How does a protein grip a helical surface crowded with charged side chains? Water already solvates those charges well, so a binder must repay each one it buries with a polar partner, while covering the hydrocarbon between them. That is the problem posed by this site on large ribosomal subunit protein uL29 from Prochlorococcus.

Target sequence: MAESEKLDVSKLTDIEIKEKIDVTRRELFDLRFQRATRQLNETHRFKKARVQLAQLLTAQGERSRSNT

Starting nanobody: QVQLVESGGGSVQAGGSLRLSCAASGNAAALNLLGWFRQGPGKEREGVASIITVSDRTYYTDSVKGRFTISQDNAKNTIYLQMNSLKPEDTAMYFCAGAVSVPRNRLAPSSYKYWGRGTQVTVSS

Computed backbone of the complex, before any changes:
């Protein structure tokens, strides 16, 4: 099976997931500003960070429902 | 706990190239900022390059811009420093470092919690 870009969150604690979400959101904010200059490398970085944020939010939600 | 282990140091003539590697083990996925630092004889440890793991955004000290490139392989929990056009003043012990938080100054040593033991780079004229 081919190696994927998918982040492996299985070994992260809830606190570590929260910190990664915070970092990823700050990066997306900063990259939106840089994207206005139409740099090609920033488009790839933006897409990477957006995909990772979605994965982290899904994992956080699953853990919250399991911890009720 | 994260352990960082550097490799790839050595001696090279001025103008040459070296590639440093830093393998992270333990809970390495928790690190959001990774970087390279160096300490020359009689000098303070200084930041060389850093990378934000979630975005691949990179930062460099002015003296290495255009010559050094930091990169990462997230699948291997490894970062690299490609050092080209080496100068005698690049001679130093090079350290890999990691942080959970991403501070405003991404090259400040005080912001990094985890440190490797270092690998020596010697550039002769």
């Amino acid at each position: 099976m081919a190696e994927s870009e998918k982040l492996d969150v299985s070994k992260l604690t809830d606190i570590e997931i929260k910190e990664k979400i915070d970092v990823t959101r700050r990066e997306l904010f900063d990259l939106r500003f840089q994207r206005a200059t139409r740099q090609l490398n920033e488009t790839h970085r933006f897409k990477k960070a957006r995909v990772q944020l979605a994965q982290l939010l899904t994992a956080q939600g699953e853990r919250s429902r399991s911890n009720t | 706990q994260v352990q960082l282990v550097e490799s790839g140091g050595g001696s090279v003539q001025a103008g040459g190239s070296l590639r440093l590697s830093c393998a992270a083990s333990g809970n390495a996925a928790a690190l959001n900022l990774l970087g390279w630092f160096r300490q020359g004889p009689g000098k303070e440890r200084e930041g060389v390059a850093s990378i934000i793991t979630v975005s691949d955004r990179t930062y460099y000290t002015d003296s290495v811009k255009g010559r050094f490139t930091i990169s990462q392989d997230n699948a291997k929990n490894t970062i690299y420093l490609q050092m080209n056009s080496l100068k005698p003043e690049d001679t130093a012990m090079y350290f890999c470092a990691g942080a959970v938080s991403v501070p405003r100054n991404r090259l400040a040593p005080s912001s990094y919690k985890y440190w490797g033991r270092g690998t020596q780079v010697t550039v002769s004229s």

None of these binders has been made or assayed; structures and outcomes alike are predictions. Numbering runs sequentially along each chain, without an antibody scheme. Each round modifies the incumbent, the best design so far. Replaced residues are always the binder's, and the partners they touch are the target's.

## Round 1

Problem: In CDR2, I52 rests against target E27, while D56 forms a salt bridge with K48 and a backbone hydrogen bond with R45. What's the verdict on I52→L/D56→R?

Solution: Unfavourable, with weaker predicted binding. No reliable pose emerges. Arginine may be repelled by target R45 and K48, though the leucine could also be responsible.

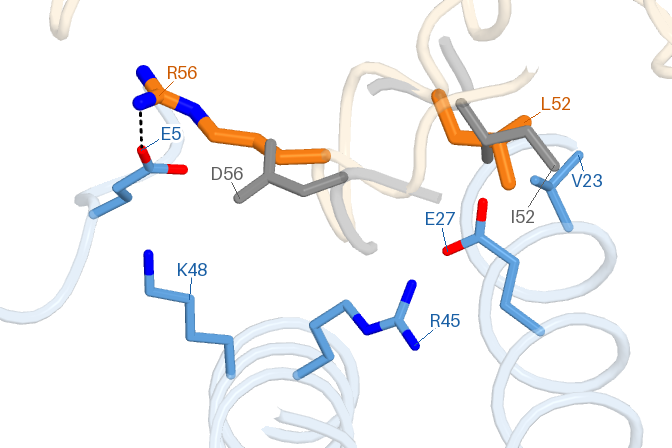
I52→L/D56→R, with old side chains in gray, new ones in orange, and target residues including E27, R45 and K48 in blue. Here and below, any dashes link polar atoms that lie close in one sampled model; the text counts only contacts that most of the models share.

## Round 2

Problem: Binder L31, in CDR1, makes a backbone hydrogen bond to K20. Could you tell me whether L31→F tends to improve or spoil binding?

Solution: It seems to do neither in the prediction, so the incumbent stays. The bond persists, as suits a contact that needs no particular side chain.

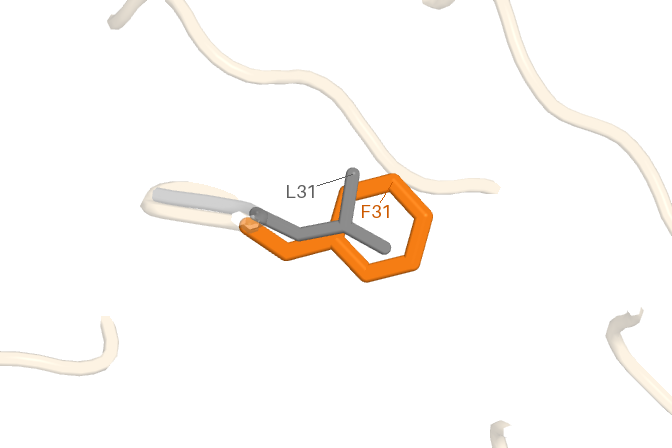
L31→F, with no target residue near enough to draw.

## Round 3

Problem: In CDR2, S55 hydrogen-bonds to E27, and R57 forms salt bridges with E27 and D30. True or false: with S55→Y/R57→K, the binder no longer matches the incumbent.

Solution: True, it is predicted to bind far less well. The binder cannot be placed reliably. Tyrosine may crowd the helix, and lysine may not span both carboxylates.

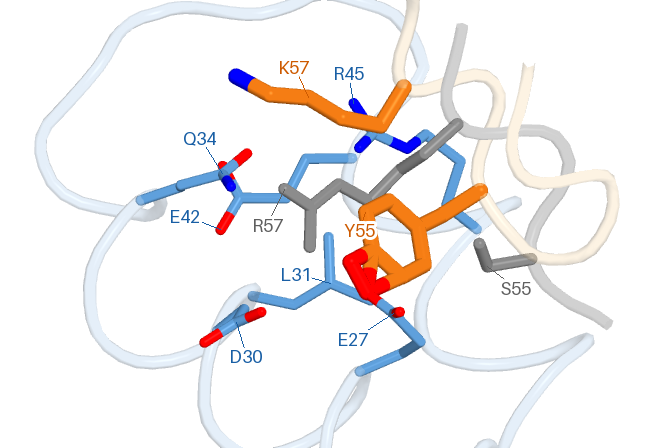
S55→Y/R57→K beside target E27, D30 and R45.

## Round 4

Problem: A30, in CDR1, touches E16, and D56 engages R45 and K48. Would A30→L/D56→G hurt the binder's grip?

Solution: No, predicted binding improves, and both replacements are kept. L30 still touches E16, and binder S55 joins G56 in backbone bonding to R45. The salt bridge disappears, as do hydrogen bonds from binder L31 to K20 and framework N74 to K48. Leucine may bury more surface, or glycine may let the loop settle closer.

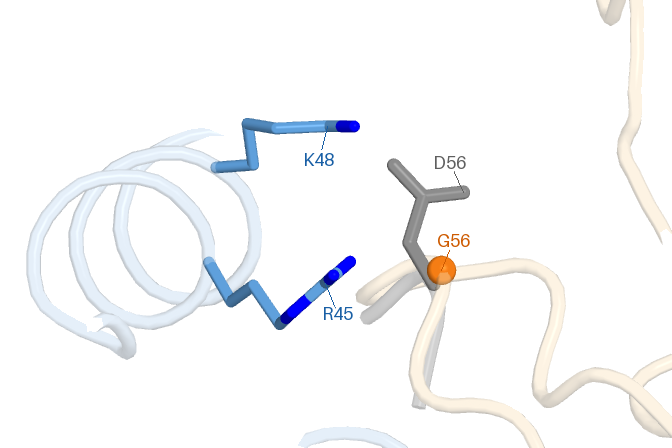
D56→G beside target R45 and K48.

## Round 5

Problem: Binder L31 now only grazes K20, while R57 bridges E27 and D30 and leans on target L31. What's the verdict on L31→V/R57→K?

Solution: Unfavourable: modelled binding weakens. K57 makes neither salt bridge, and both backbone bonds to target R45 vanish. Lysine probably substitutes poorly for arginine's broad, flat tip, although valine may contribute.

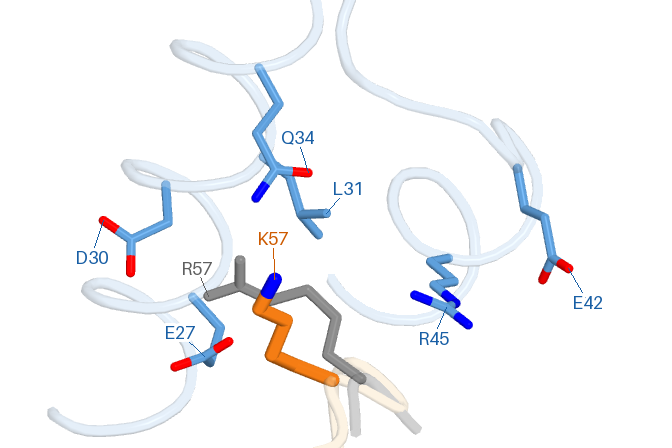
R57→K beside target E27, D30, Q34 and R45.

## Round 6

Problem: S55 bonds to E27 and R45, and R57 pairs with E27 and D30. Would you say S55→N/R57→K improves or spoils binding?

Solution: It spoils predicted binding severely. With no dependable pose, we can only suspect that both changes disturb the fit around target E27.

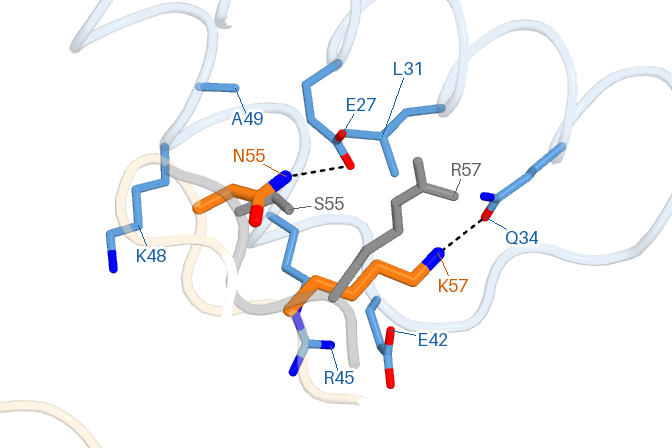
S55→N/R57→K beside target E27, L31 and R45.

## Round 7

Problem: Binder L31 still only brushes K20. True or false: with L31→F, the binder holds less well than the incumbent.

Solution: False; predicted binding improves, and F31 is kept. The backbone bond to target K20 returns, and binder R57 settles against E27. Phenylalanine plausibly helps by shaping the loop. In round 2 that bond was already present, which may explain why the same replacement gained nothing.

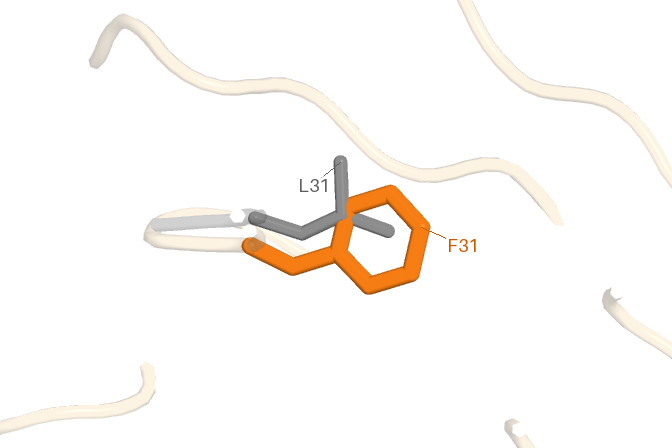
L31→F, with no target residue within drawing range.

## Round 8

Problem: A29, in CDR1, touches L12 and makes a backbone bond to K20. R57 adds packing against target E27, L31 and Q34 to its salt bridges. Would A29→Y/R57→V hurt the grip?

Solution: Yes, computed binding falls sharply. No pose is trustworthy. Tyrosine may overfill alanine's space, and valine may lack arginine's reach.

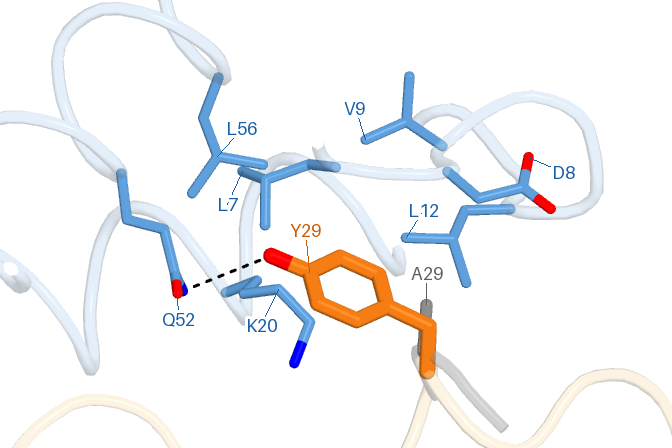
A29→Y beside target L7, L12 and K20.

## Round 9

Problem: L30 lies against L12 and E16, while V100, in CDR3, skims E19 and V23. What's the verdict on L30→A/V100→L?

Solution: Unfavourable, with weaker binding expected. A30 loses L12, and L100 gains no firmer contact. Lost hydrophobic packing probably outweighs a new hydrogen bond from binder N27 to E16.

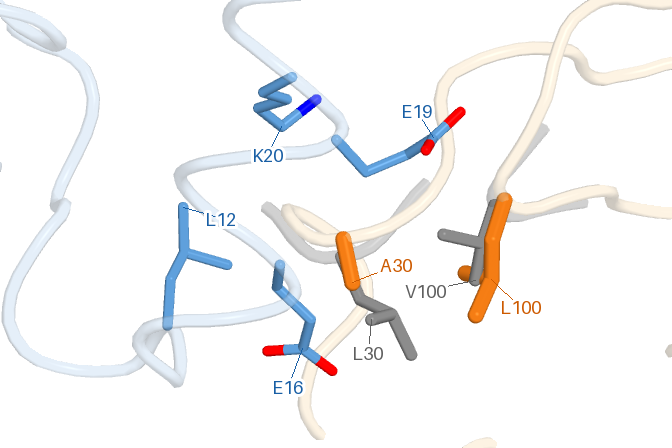
L30→A/V100→L beside target L12, E16 and E19.

## Round 10

Problem: R57 supplies both salt bridges and packing, whereas A108, in CDR3, has no lasting target contact. Can you tell me whether R57→F/A108→D helps or spoils binding?

Solution: Neither, by the prediction, and the incumbent stays. F57 lies against target D30, L31 and Q34, while D108 remains unengaged. Binder V54 and S55 gain packing, though S55 loses its bond to R45. A flat ring can apparently make up for the salt bridges.

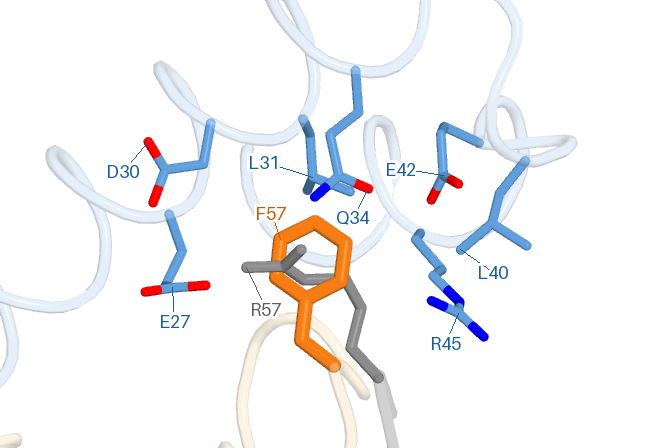
R57→F beside target E27, D30, L31 and Q34.

## Round 11

Problem: In CDR1, N27 hydrogen-bonds to the backbone of K11, and N32 bonds to K20 and touches V23. True or false: N27→F/N32→R binds less well than the incumbent.

Solution: True, and the predicted loss is large. No convincing pose is found. Phenylalanine lacks asparagine's hydrogen-bonding amide, and arginine may be repelled by target K20.

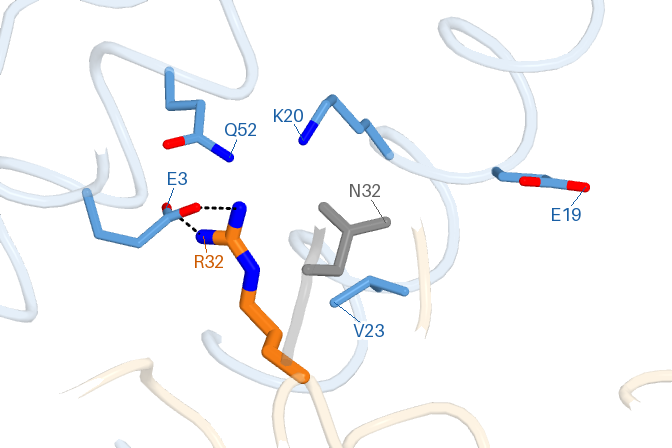
N32→R beside target E19, K20 and V23.

## Round 12

Problem: S55 bonds to E27 and R45, and R57 reaches from E27 to Q34. Would S55→T/R57→G loosen the binder's hold?

Solution: Yes, modelled binding weakens greatly. T55 preserves serine's contacts, but G57 merely grazes R45. New links from binder V102 to R26 and R106 to E27 do not compensate. The missing arginine side chain is the likelier cause, though it is not tested alone.

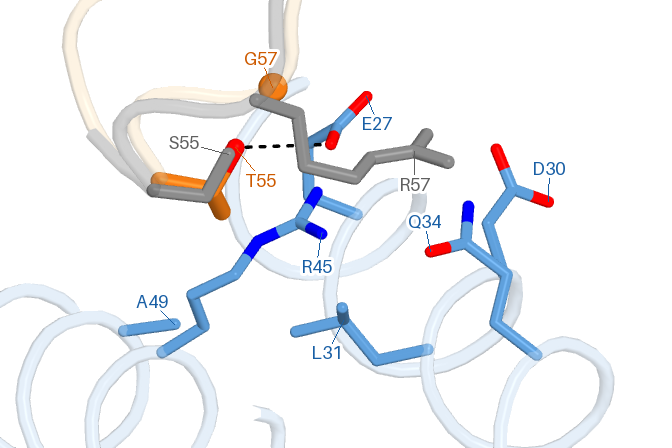
S55→T/R57→G beside target E27, D30 and R45.

## Round 13

Problem: S55 and R57 both make polar contacts with E27. What's the verdict on S55→I/R57→L?

Solution: Strongly unfavourable for predicted binding. The pose is uncertain, but two hydrocarbon side chains could leave that carboxylate buried without a partner.

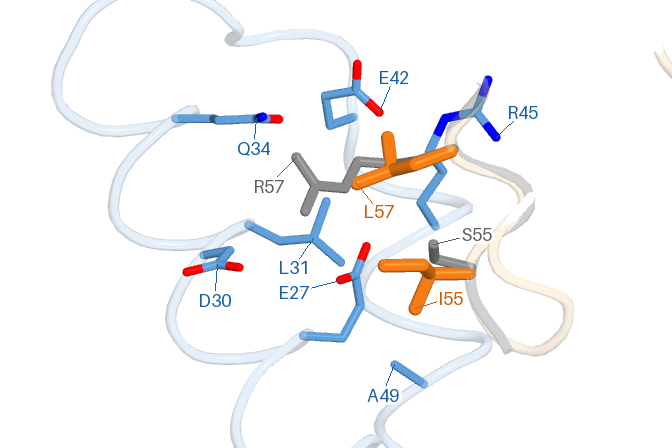
S55→I/R57→L laid onto the incumbent's pose, beside target E27, D30 and L31.

## Round 14

Problem: S55 sits against E27 and hydrogen-bonds to it. Could you say whether S55→I alone improves or spoils binding?

Solution: It spoils computed binding badly. I55 keeps the backbone bond to R45 but loses the bond to E27, and binder R57 loses its packing against target E27, L31 and Q34. Serine probably matters for both its hydroxyl and its small size.

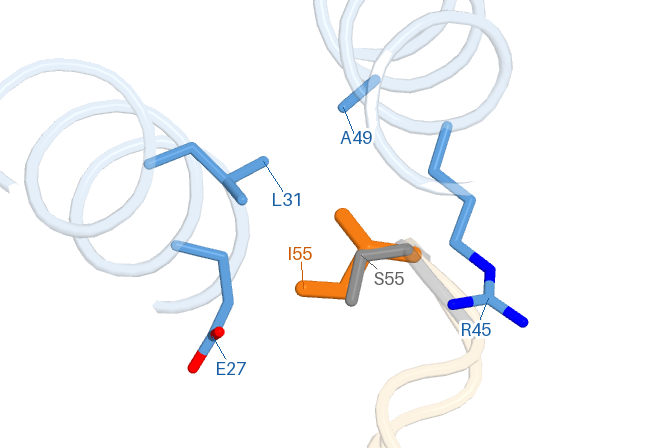
S55→I beside target E27, L31, R45 and A49.

## Round 15

Problem: L30 covers L12 and E16, while P103, in CDR3, makes no persistent target contact. True or false: L30→A/P103→G falls short of the incumbent.

Solution: True, predicted binding is much weaker. A30 again loses L12, while binder G56 loses its bond to R45 and R57 loses some packing. The drop exceeds that of round 9, suggesting that proline's rigidity supports the interface indirectly.

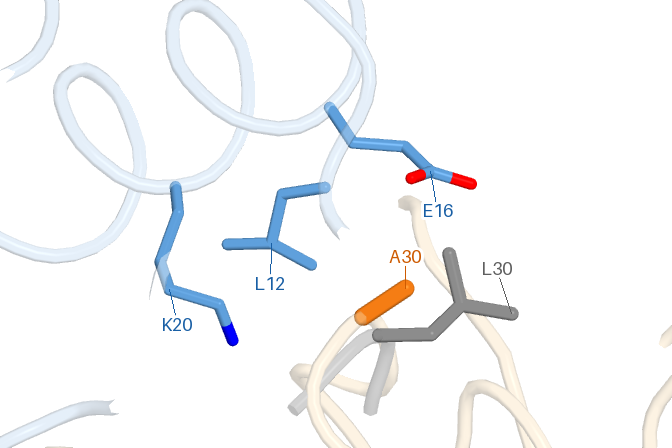
L30→A beside target L12, E16 and K20.

## Round 16

Problem: I52 rests on E27, and its CDR2 neighbour T53 scarcely reaches K20 and K48. Would I52→Y/T53→P hurt the grip?

Solution: Yes, a steep loss is predicted. Y52 still meets E27, P53 gains a backbone bond to K48, and binder R57 slips off target L31. These modest contact changes do not explain so large a loss.

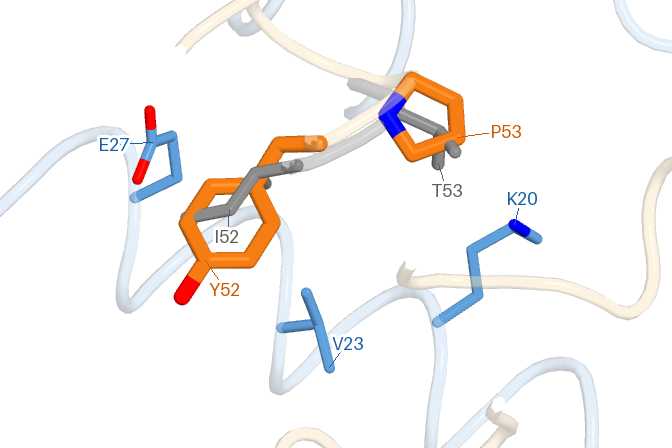
I52→Y/T53→P beside target K20, V23 and E27.

## Round 17

Problem: S55 hydrogen-bonds to E27, and R57 bridges E27 and D30. What's the verdict on S55→Q/R57→L?

Solution: Unfavourable, with far weaker modelled binding. No clear pose results. Glutamine is polar but may be too long for serine's place, and leucine offers neither charge nor a flat face.

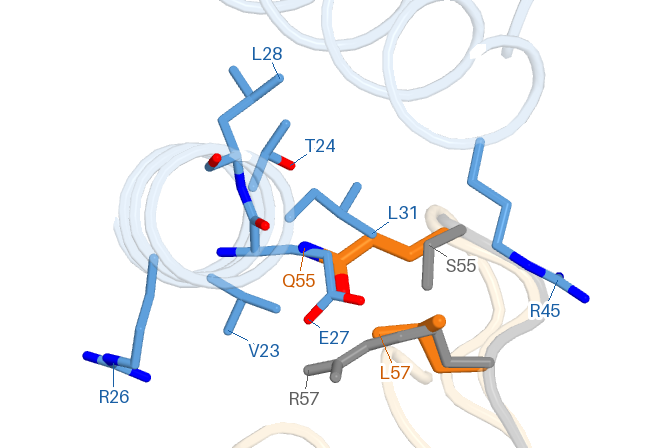
S55→Q/R57→L beside target E27, L31 and R45.

## Round 18

Problem: N27 bonds to the backbone of K11, and A29 nestles against L12. Do you expect N27→E/A29→Y to improve or spoil binding?

Solution: It is predicted to spoil it severely. As in round 8, a design carrying Y29 cannot be placed reliably, which suggests crowding. Glutamate's side chain also cannot donate a hydrogen bond as asparagine's does.

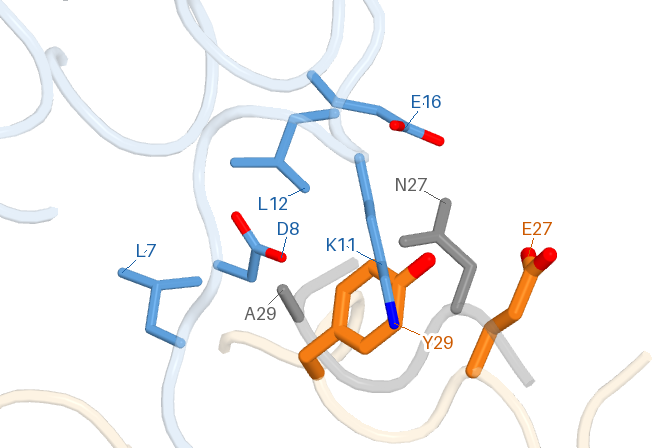
N27→E/A29→Y beside target D8, K11, L12 and E16.

## Round 19

Problem: T53 lightly touches K20 and K48, while R57 pairs with E27 and D30 and lies against target L31 and Q34. True or false: T53→I/R57→F binds less well than the incumbent.

Solution: False; predicted binding improves, and both replacements are kept. F57 covers target D30, L31 and Q34, while binder V54 gains T24 and S55 loses its bond to R45. Comparison with round 10 hints that isoleucine helps, but that variant also carried A108→D. I53 has no stable target contact, so any benefit is presumably indirect.

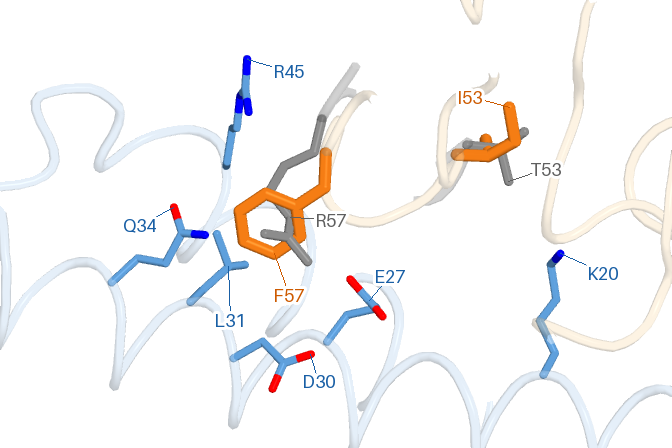
T53→I/R57→F beside target K20, D30, L31 and Q34.

## What the target wants

The best design overall is that of round 19, carrying A30→L/L31→F/T53→I/D56→G/R57→F. It is predicted to bind far better than the start, with moderate confidence in the modelled interface.

Final sequence: QVQLVESGGGSVQAGGSLRLSCAASGNAALFNLLGWFRQGPGKEREGVASIIIVSGFTYYTDSVKGRFTISQDNAKNTIYLQMNSLKPEDTAMYFCAGAVSVPRNRLAPSSYKYWGRGTQVTVSS

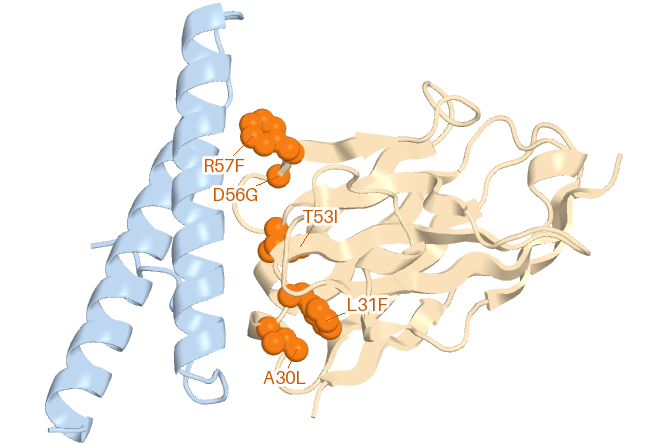
The final complex, with the target pale blue, the binder pale orange and side chains that differ from the start as orange spheres.

In the binder's CDR1, the predictions favour a small A29 and a larger hydrophobic L30 against target L12, with F31 apparently supporting a backbone bond to K20. Binder N27 and N32 supply neutral hydrogen bonds to K11 and K20. In CDR3, S101 bonds to target E19 and V102 covers V23.

In CDR2, they favour hydrophobic I52 and V54 around target E27, with a small hydroxyl-bearing residue at binder position 55 to satisfy that charge. Position 57 does best with a broad, flat side chain, arginine or phenylalanine, over target D30, L31 and Q34. Binder I53 and G56 each arrive in an improving pair, so their individual value is unresolved.

The predictions argue most directly against isoleucine at binder position 55. From paired replacements, they also discourage bulk at 29 and 55, alanine at 30, lysine, glycine or branched aliphatic residues at 57, and giving up the CDR1 asparagines, I52 or P103. Charged as this target is, the favoured interface rests on close packing and hydrogen bonds, without any salt bridge.